The binder covered a largely helical surface of a metal-dependent hydrolase, where two stretches far apart in sequence, one near the N-terminus and one toward the C-terminus, present a mix of hydrophobic and charged side chains. The structures described here were all predicted, and each effect on binding was inferred from a computed assessment of the interface, with nothing measured.

Target sequence: MRYLTGYSEAVRAQMQAIHARQGLGRLLLARYPAPHGMRTDRALHAFVTELKTEHLRRAPPIDKVLYDSKLQVVQHALGLHTAISRKQGARLKASREIRIASVFKDVPHDFLQMIVVHELAHLKERDHDRAFYQLCESMEPRYHQLELDLRLYLTHLEATGERLWSGSGSSGAHAGADPQPAAGGRL

Starting minibinder, 69 residues: MSKAEEFFKLLEKISKFIEENGPTDEEFEEYMQELIKIFFSIDDDEGLYFYKYEIDQLYLKYTLYLLEQ

Predicted structure:
């Protein structure tokens, strides 16, 4: 259970109880019904740039944004330790890169947004301290909820191999369900 | 009342709401946003993880409540 490392015993016990029950997949699919469509490095770069411009306008441009299959997501006491960001090479001008673990190709938009916000916050805050989380929350008010739901999903994925949002579409989430919503957008 | 005391008072209120009637997702998120605001107002950087764990436990309690319905 590597996605639970750094949690207290009580939190770990709660997460184990959640995963022991059936229905987590349905709950997550109800909250996040569809995967995002930003599956290329170019689309990811445009999305990252849009968020950076909105929230960190004065920060220098990001030189390189890509999905990276060699990156892993590691859970910690305060949440996820995500893709290793290349903050600084030997030359200050050369590298402002954001790399996103390739597991994020096949997740809801909100999970991708949460991890992009996490990496953008590292442009200003190195450590996962109070200022880091304040910046994350200012960019995404649901950051804390999304971080926890992602941890639940990644633990489920590791334990079962079940992808809730496939790269070829929304197969599992919409099996047996009518995808046509009623007029008026019932909640 | 200190900010830490405000935090735990609200945390207990939310916990009881889950146990007794279960909020809707919207009600729960509204309460949690209020709790998170108090969390950021607590001037105790050394205790950051302690308060974050309590927030985590509330989200997990609510998730488990939903799975039990």
């Amino acid at each position: 259970m590597r996605y639970l490392t750094g949690y207290s015993e009580a939190v770990r016990a709660q997460m184990q109880a959640i995963h022991a029950r059936q229905g987590l997949g349905r709950l997550l699919l109800a909250r996040y019904p569809a995967p995002h469509g930003m599956r290329t490095d170019r689309a990811l770069h445009a999305f990252v740039t849009e968020l950076k411009t909105e929230h960190l306008r004065r920060a220098p441009p990001i030189d390189k944004v890509l999905y990276d299959s060699k990156l892993q997501v590691v859970q910690h006491a305060l949440g996820l330790h995500t893709a290793i960001s290349r903050k600084q090479g030997a030359r200050l001008k050369a590298s402002r890169e954001i790399r996103i673990a390739s597991v994020f190709k096949d997740v809801p938009h909100d999970f991708l947004q949460m991890i992009v916000v996490h990496e953008l916050a590292h442009l200003k805050e190195r450590d996962h301290d109070r200022a880091f989380y304040q910046l994350c929350e200012s960019m995404e008010p649901r950051y804390h909820q999304l971080e926890l739901d992602l941890r639940l999903y990644l633990t489920h994925l590791e334990a079962t191999g079940e992808r809730l949002w496939s790269g070829s579409g929304s197969s599992g989430a919409h099996a047996g369900a009518d995808p046509q919503p009623a007029a008026g957008g019932r909640l | 009342m200190s900010k830490a005391e405000e935090f735990f008072k609200l945390l207990e209120k939310i916990s009881k709401f889950i146990e007794e009637n279960g909020p809707t997702d919207e009600e729960f998120e509204e309460y949690m946003q209020e709790l998170i605001k108090i969390f950021f107002s607590i001037d105790d950087d050394e205790g950051l993880y302690f308060y974050k764990y309590e927030i985590d436990q509330l989200y997990l309690k609510y998730t488990l409540y939903l799975l039990e319905q």

The binder laid its third helix across both stretches, while its second helix and the intervening loop met the target between R130 and H144. Each variant was built on and compared with the template, the best design up to that point. Mutations always refer to the binder.

The first variant was I55V/L60R/K61Q. I55 had rested on target H144, L60 had sat among target V11, Q14, M15, I18, L148 and L152, and K61 had only grazed Q14. The variant came out far behind in the prediction, with no reliable binding pose. Forcing a charged arginine into the mostly hydrophobic site around L60 was the likeliest cause, although the three mutations were not separated.

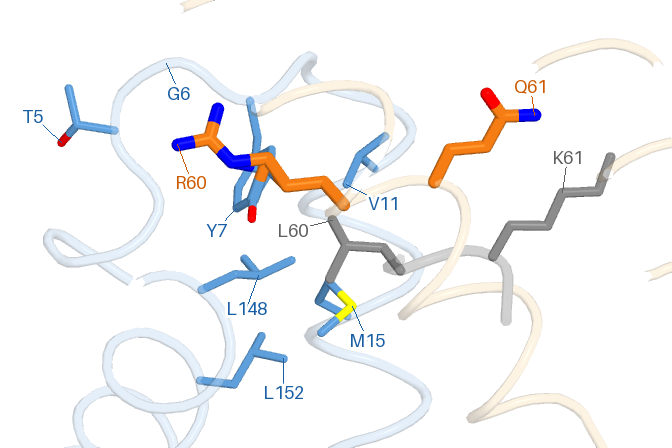
L60R and K61Q near target V11, M15, L148 and L152, with old side chains in gray, new ones in orange and target residues in blue. Dashes in these pictures mark polar contacts in a single prediction; the text counts only contacts that most of the models share.

In D45F/Y59F/L67Y, the original D45 had formed a salt bridge with target R130, Y59 had lain against H144, Q145 and L148, and L67 against I18, G23 and L27. Predicted affinity fell sharply, and the model could not place the binder with confidence. Phenylalanine cannot replace an ion pair, and a tyrosine may have been too large beside the target's G23 loop. Either could have contributed.

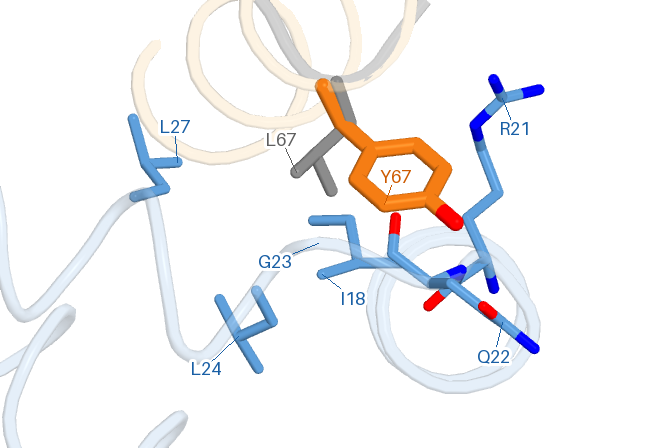
L67Y, overlaid on the template's pose, with target I18, R21, G23 and L27.

L48W/L60Y/L67N replaced three leucines: L48 beside target D129 and R130, L60 in its hydrophobic site, and L67 against I18, G23 and L27. The modelled interface deteriorated badly, leaving no dependable pose to inspect. Two large aromatics and a polar amide in place of the leucines may have spoiled the fit at several points along the helix.

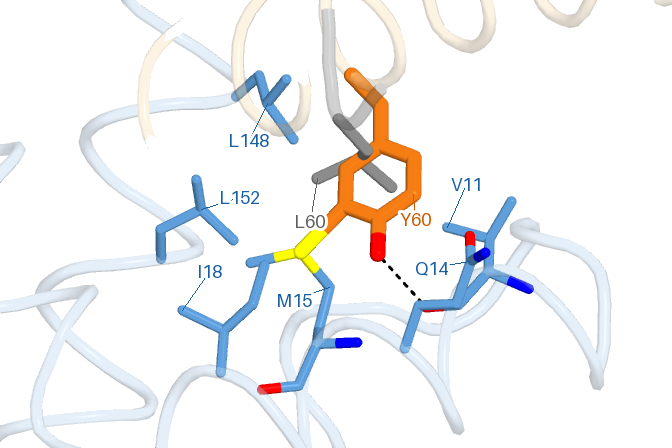
L60Y among target V11, Q14, M15, I18, L148 and L152.

The single mutation I36F enlarged a second-helix residue that had leaned on target H144. This variant was predicted to bind more weakly. F36 still met H144, and binder D56 and Y59 found polar partners in target R151 and R31. However, binder Q33 lost its hydrogen bond to the target's P141 backbone, Y59 left H144, and L60 left L148. The ring seems to have unsettled its neighbors while adding no partner of its own.

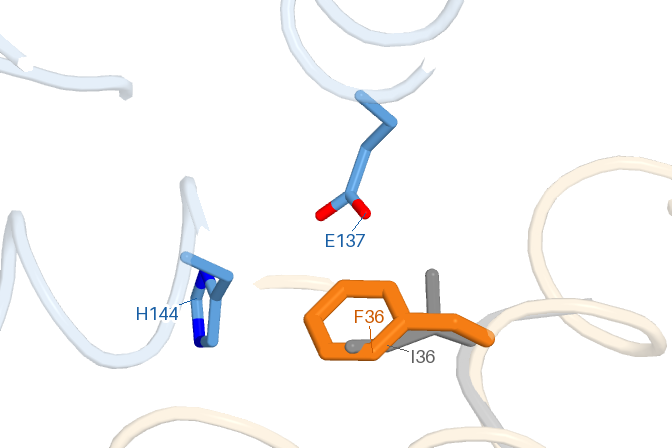
I36F beside target E137 and H144.

D25N/I55P/L60F combined a change at D25, which had only brushed target R31, with changes at I55, on H144, and at L60, between the two target stretches. The prediction put it far behind, without a trustworthy pose. Proline lacks the amide hydrogen that a helix needs and probably distorted the main binding helix, while phenylalanine may have crowded the site that leucine had filled.

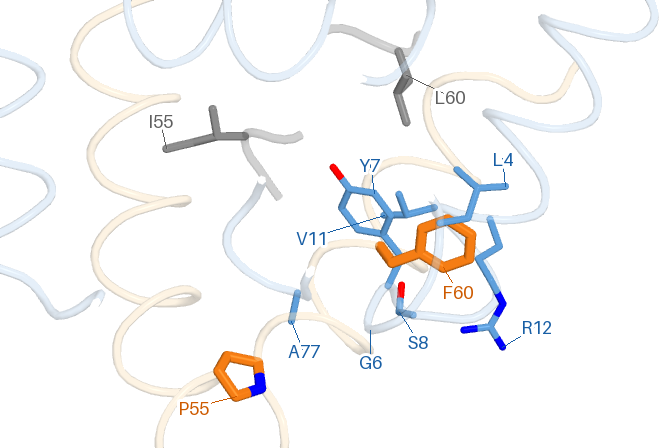
L60F and I55P, overlaid on the template's pose, with target Y7, S8, V11 and A77.

In K52S/Y59T/L60I, the lysine had lain along target Y133 and H144 and paired with E147, the tyrosine had covered H144, Q145 and L148, and the leucine had spanned both stretches. Modelled binding was much weaker, and the binder shifted on the target. S52 made no lasting contact, T59 hydrogen-bonded to H144 and touched L148, and I60 retained only V11, Q14 and M15. Lost reach and the missing salt bridge together offered a plausible explanation. None of the three was carried forward, and the starting design was still the template.

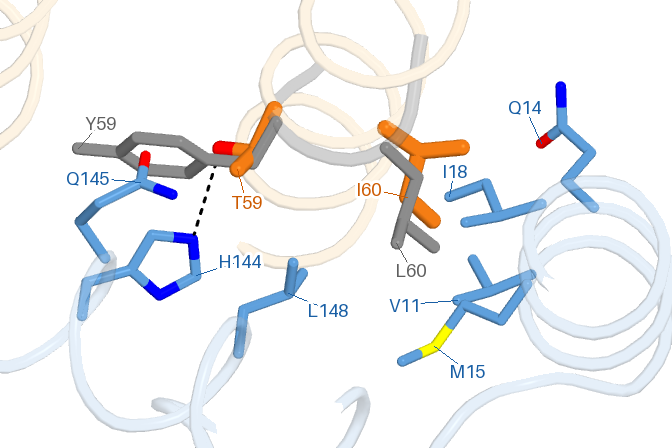
L60I and Y59T with target V11, Q14, M15, H144 and L148.

Next came I36K/K52R/L64M. I36 had touched target H144, K52 had contacted Y133, H144 and E147, and L64 had rested on A17 and I18. Predicted affinity rose, and this variant became the template. K36 formed a salt bridge with target E137 and a hydrogen bond to the P141 backbone, R52 kept Y133 and the E147 salt bridge, and M64 extended to R21. Binder L60 gave up V11 and L148, though D56 picked up the latter. A positive charge beside E137 was an attractive explanation for the gain, but no variant isolated it.

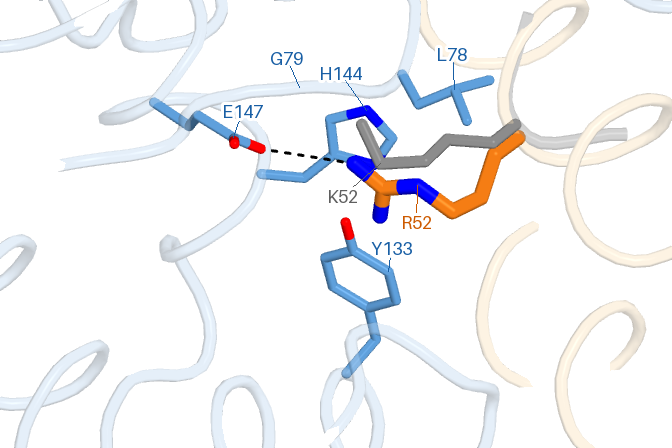
K52R with target Y133, H144 and E147.

F50V/Y53S/L60Y altered three residues facing the target's N-terminal stretch. In the template, F50 had touched target Y7, and L60 had contacted Q14, M15, I18 and L152. Y53 had lain against Y7, S8, V11, A77 and L78, hydrogen-bonding to the backbone of the last two. The variant was predicted to bind far more weakly, in a displaced pose. V50 lost contact, S53 only skimmed L78, and Y60 hardly reached L148 and L152. The smaller side chains probably fell short of the surface, and the tyrosine apparently could not settle where leucine had.

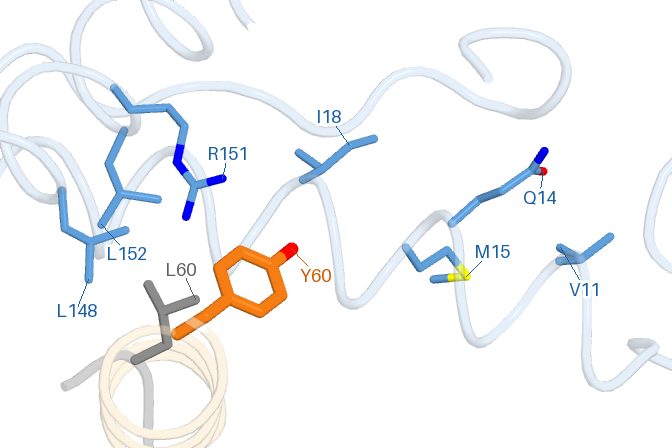
L60Y with target M15, I18, L148, R151 and L152.

Y53Q alone replaced the tyrosine that had stretched from target Y7 and S8 across to A77 and L78. It came out ahead in the prediction and was kept in the template. Q53 let go of A77 and L78 but stayed against Y7, hydrogen-bonding to the backbone of G6 and S8 and to the S8 side chain. Elsewhere, binder D43 regained its salt bridge to target R130 and R52 met H144, while F50 and E54 left Y7. An amide can both donate and accept hydrogen bonds, and on a side chain longer than serine it probably suited this loop's exposed polar groups better than the ring had.

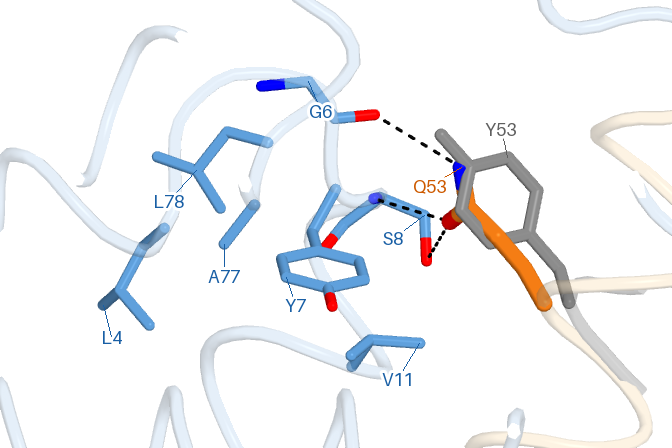
Y53Q with target G6, Y7, S8, A77 and L78.

I55L exchanged the isoleucine on target H144 for its isomer. The modelled interface was essentially unchanged, so the template stood. L55 also rested on H144, and binder E29, M32 and K36 picked up target Q145 as Y59 lost H144. Either aliphatic shape seemed adequate here.

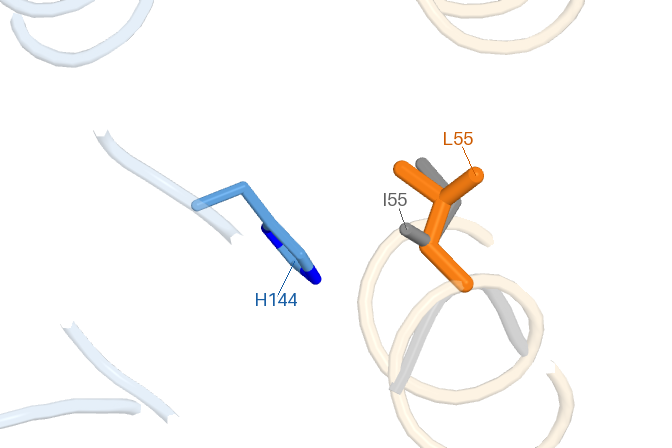
I55L next to target H144.

E12D/I55L/T63I involved E12, which had no persistent target contact, I55 on target H144, and T63 on I18. Predicted affinity held about level, and the mutations were not retained. D12 stayed clear of the target and L55 only brushed H144, while I63 added L27 and L152. That extra hydrophobic contact may have been offset by losses, including the hydrogen bond from binder Y49 to the target's H128 backbone.

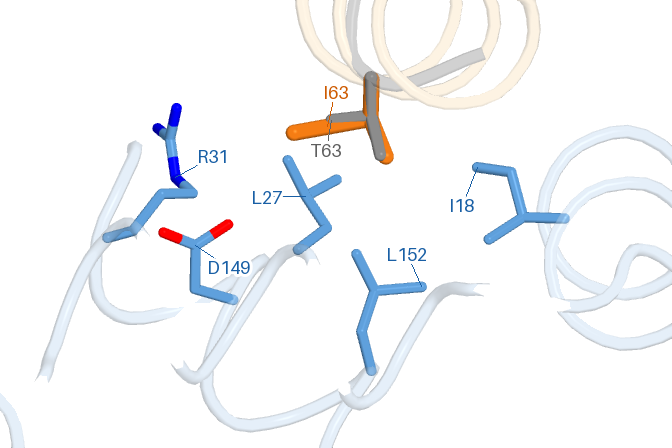
T63I with target I18, L27 and L152.

In E29D/L48F/Y49D, E29 had been at the fringe of target P141 and R142, L48 had lain on D129 and R130, and Y49 had hydrogen-bonded to the H128 backbone. The variant came out roughly even in the prediction, leaving the template as it was. D29 grazed Q145, F48 added Y133, and D49 moved to L78, while binder D43 lost its salt bridge to R130. Position 48 apparently had room for a phenyl ring, and the hydrogen bond from Y49 looked dispensable.

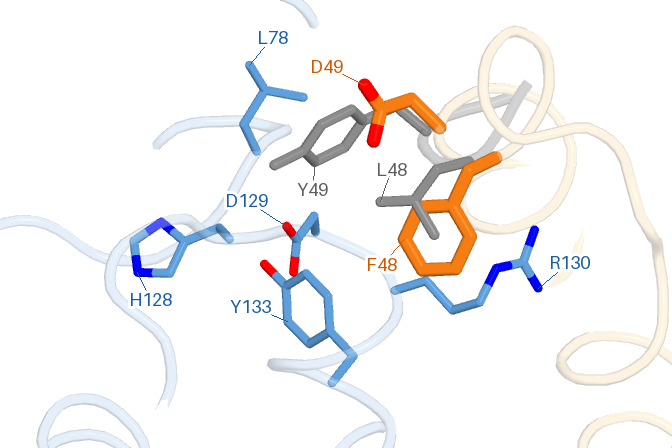
L48F and Y49D with target L78, H128, D129, R130 and Y133.

K36I/R52K/Q53Y restored three starting residues. K36 had engaged target E137 and the P141 backbone, R52 had met Y133, H144 and E147, and Q53 had bonded to G6 and S8. The modelled interface deteriorated. I36 could only lean on E137 and H144, K52 kept Y133 and E147 but missed H144, and Y53 swung back to A77 and L78. Binder I55 and D56 also lost H144. This agreed with the earlier gain from Y53Q, though it could not show how much positions 36 and 52 each mattered.

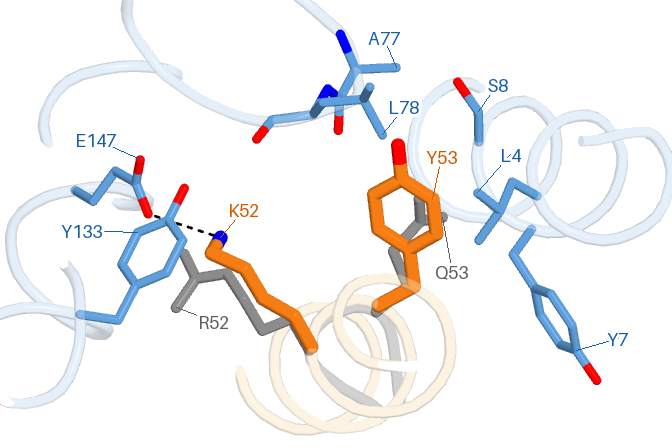
Q53Y and R52K with target Y7, S8, A77, L78, Y133 and E147.

L48M/Y59L/M64L changed the residues on target D129 and R130, on H144, Q145 and L148, and on A17, I18 and R21, respectively. Predicted binding was about as tight as before, and the template was unchanged. All three replacements kept those partners, and M48 added Y133. This suggested that position 59 needed hydrophobic bulk more than an aromatic ring, and that methionine at 64 had contributed little to the earlier gain.

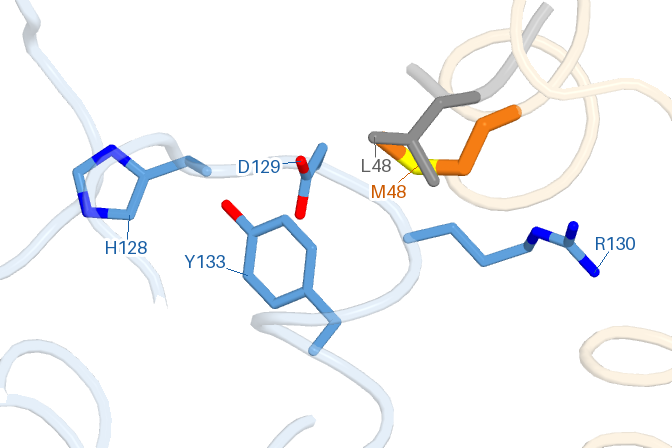
L48M with target H128, D129, R130 and Y133.

Q33F/D43V/Y59A removed Q33's hydrogen bond to the target's P141 backbone, D43's salt bridge with R130, and the ring lying over H144, Q145 and L148. The variant fell behind in the prediction. F33 found no stable partner, and A59 scarcely reached Q145 and L148. V43 touched R130 and hydrogen-bonded to it through the backbone, but binder D45 lost its own R130 salt bridge and came close to the like-charged target D129. Both the disrupted polar network and the gap at 59 probably counted against it.

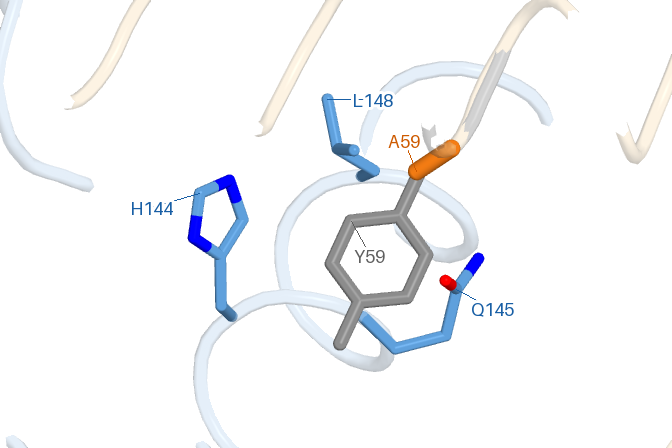
Y59A with target H144, Q145 and L148.

E54K reversed the charge of a third-helix residue that had no lasting target contact in the template. Predicted affinity barely moved, and the mutation was not kept. K54 found no partner either, which probably explains why its charge mattered so little.

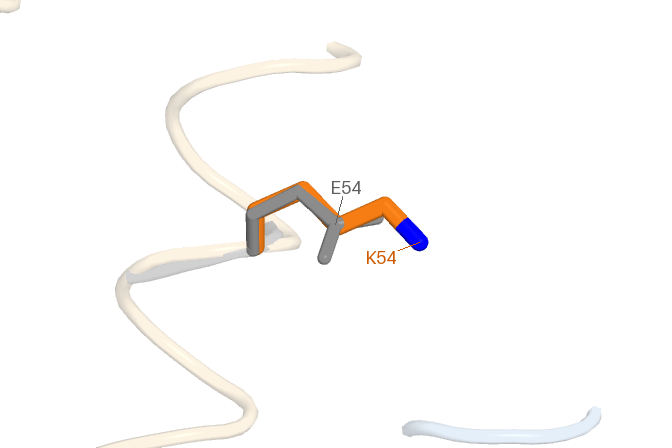
E54K, with no target residue near enough to be drawn.

The best design overall was therefore I36K/K52R/Y53Q/L64M, which had a confidently modelled interface and was predicted to bind far more tightly than the starting binder.

Final sequence: MSKAEEFFKLLEKISKFIEENGPTDEEFEEYMQELKKIFFSIDDDEGLYFYRQEIDQLYLKYTMYLLEQ

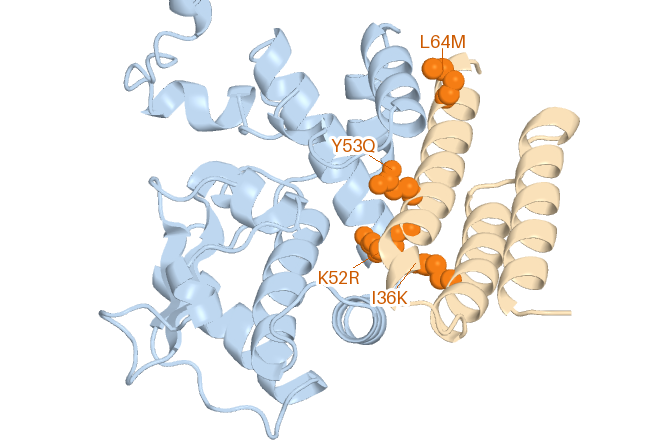
The whole final complex, with the target in pale blue, the binder in pale orange and the side chains that differ from the start as orange spheres.

Against this target, the predictions favored a hydrophobic helix face flanked by well-matched polar groups. Binder L60 lay at the center, against target M15, I18, L148 and L152. Every variant that replaced it came out far behind in the prediction, though always with other mutations present. The same caveat applied to L67, on target I18 and L27. Tyrosine or leucine served at 59, leucine or methionine at 64, isoleucine or leucine at 55, and leucine, methionine or phenylalanine at 48.

Around that face, the favored design had long basic side chains at 36 and 52 for target E137 and E147, and aspartates at 43 and 45 for R130. Glutamine at 33 met the target's P141 backbone, and glutamine at 53, the only gain traced to a single mutation, met the loop from G6 to S8. The predictions argued against phenylalanine at 36 and, less directly, against charge or aromatic bulk at 60, proline in the binding helix, short side chains at 52, 53 or 59, and stripping the acidic partners from target R130.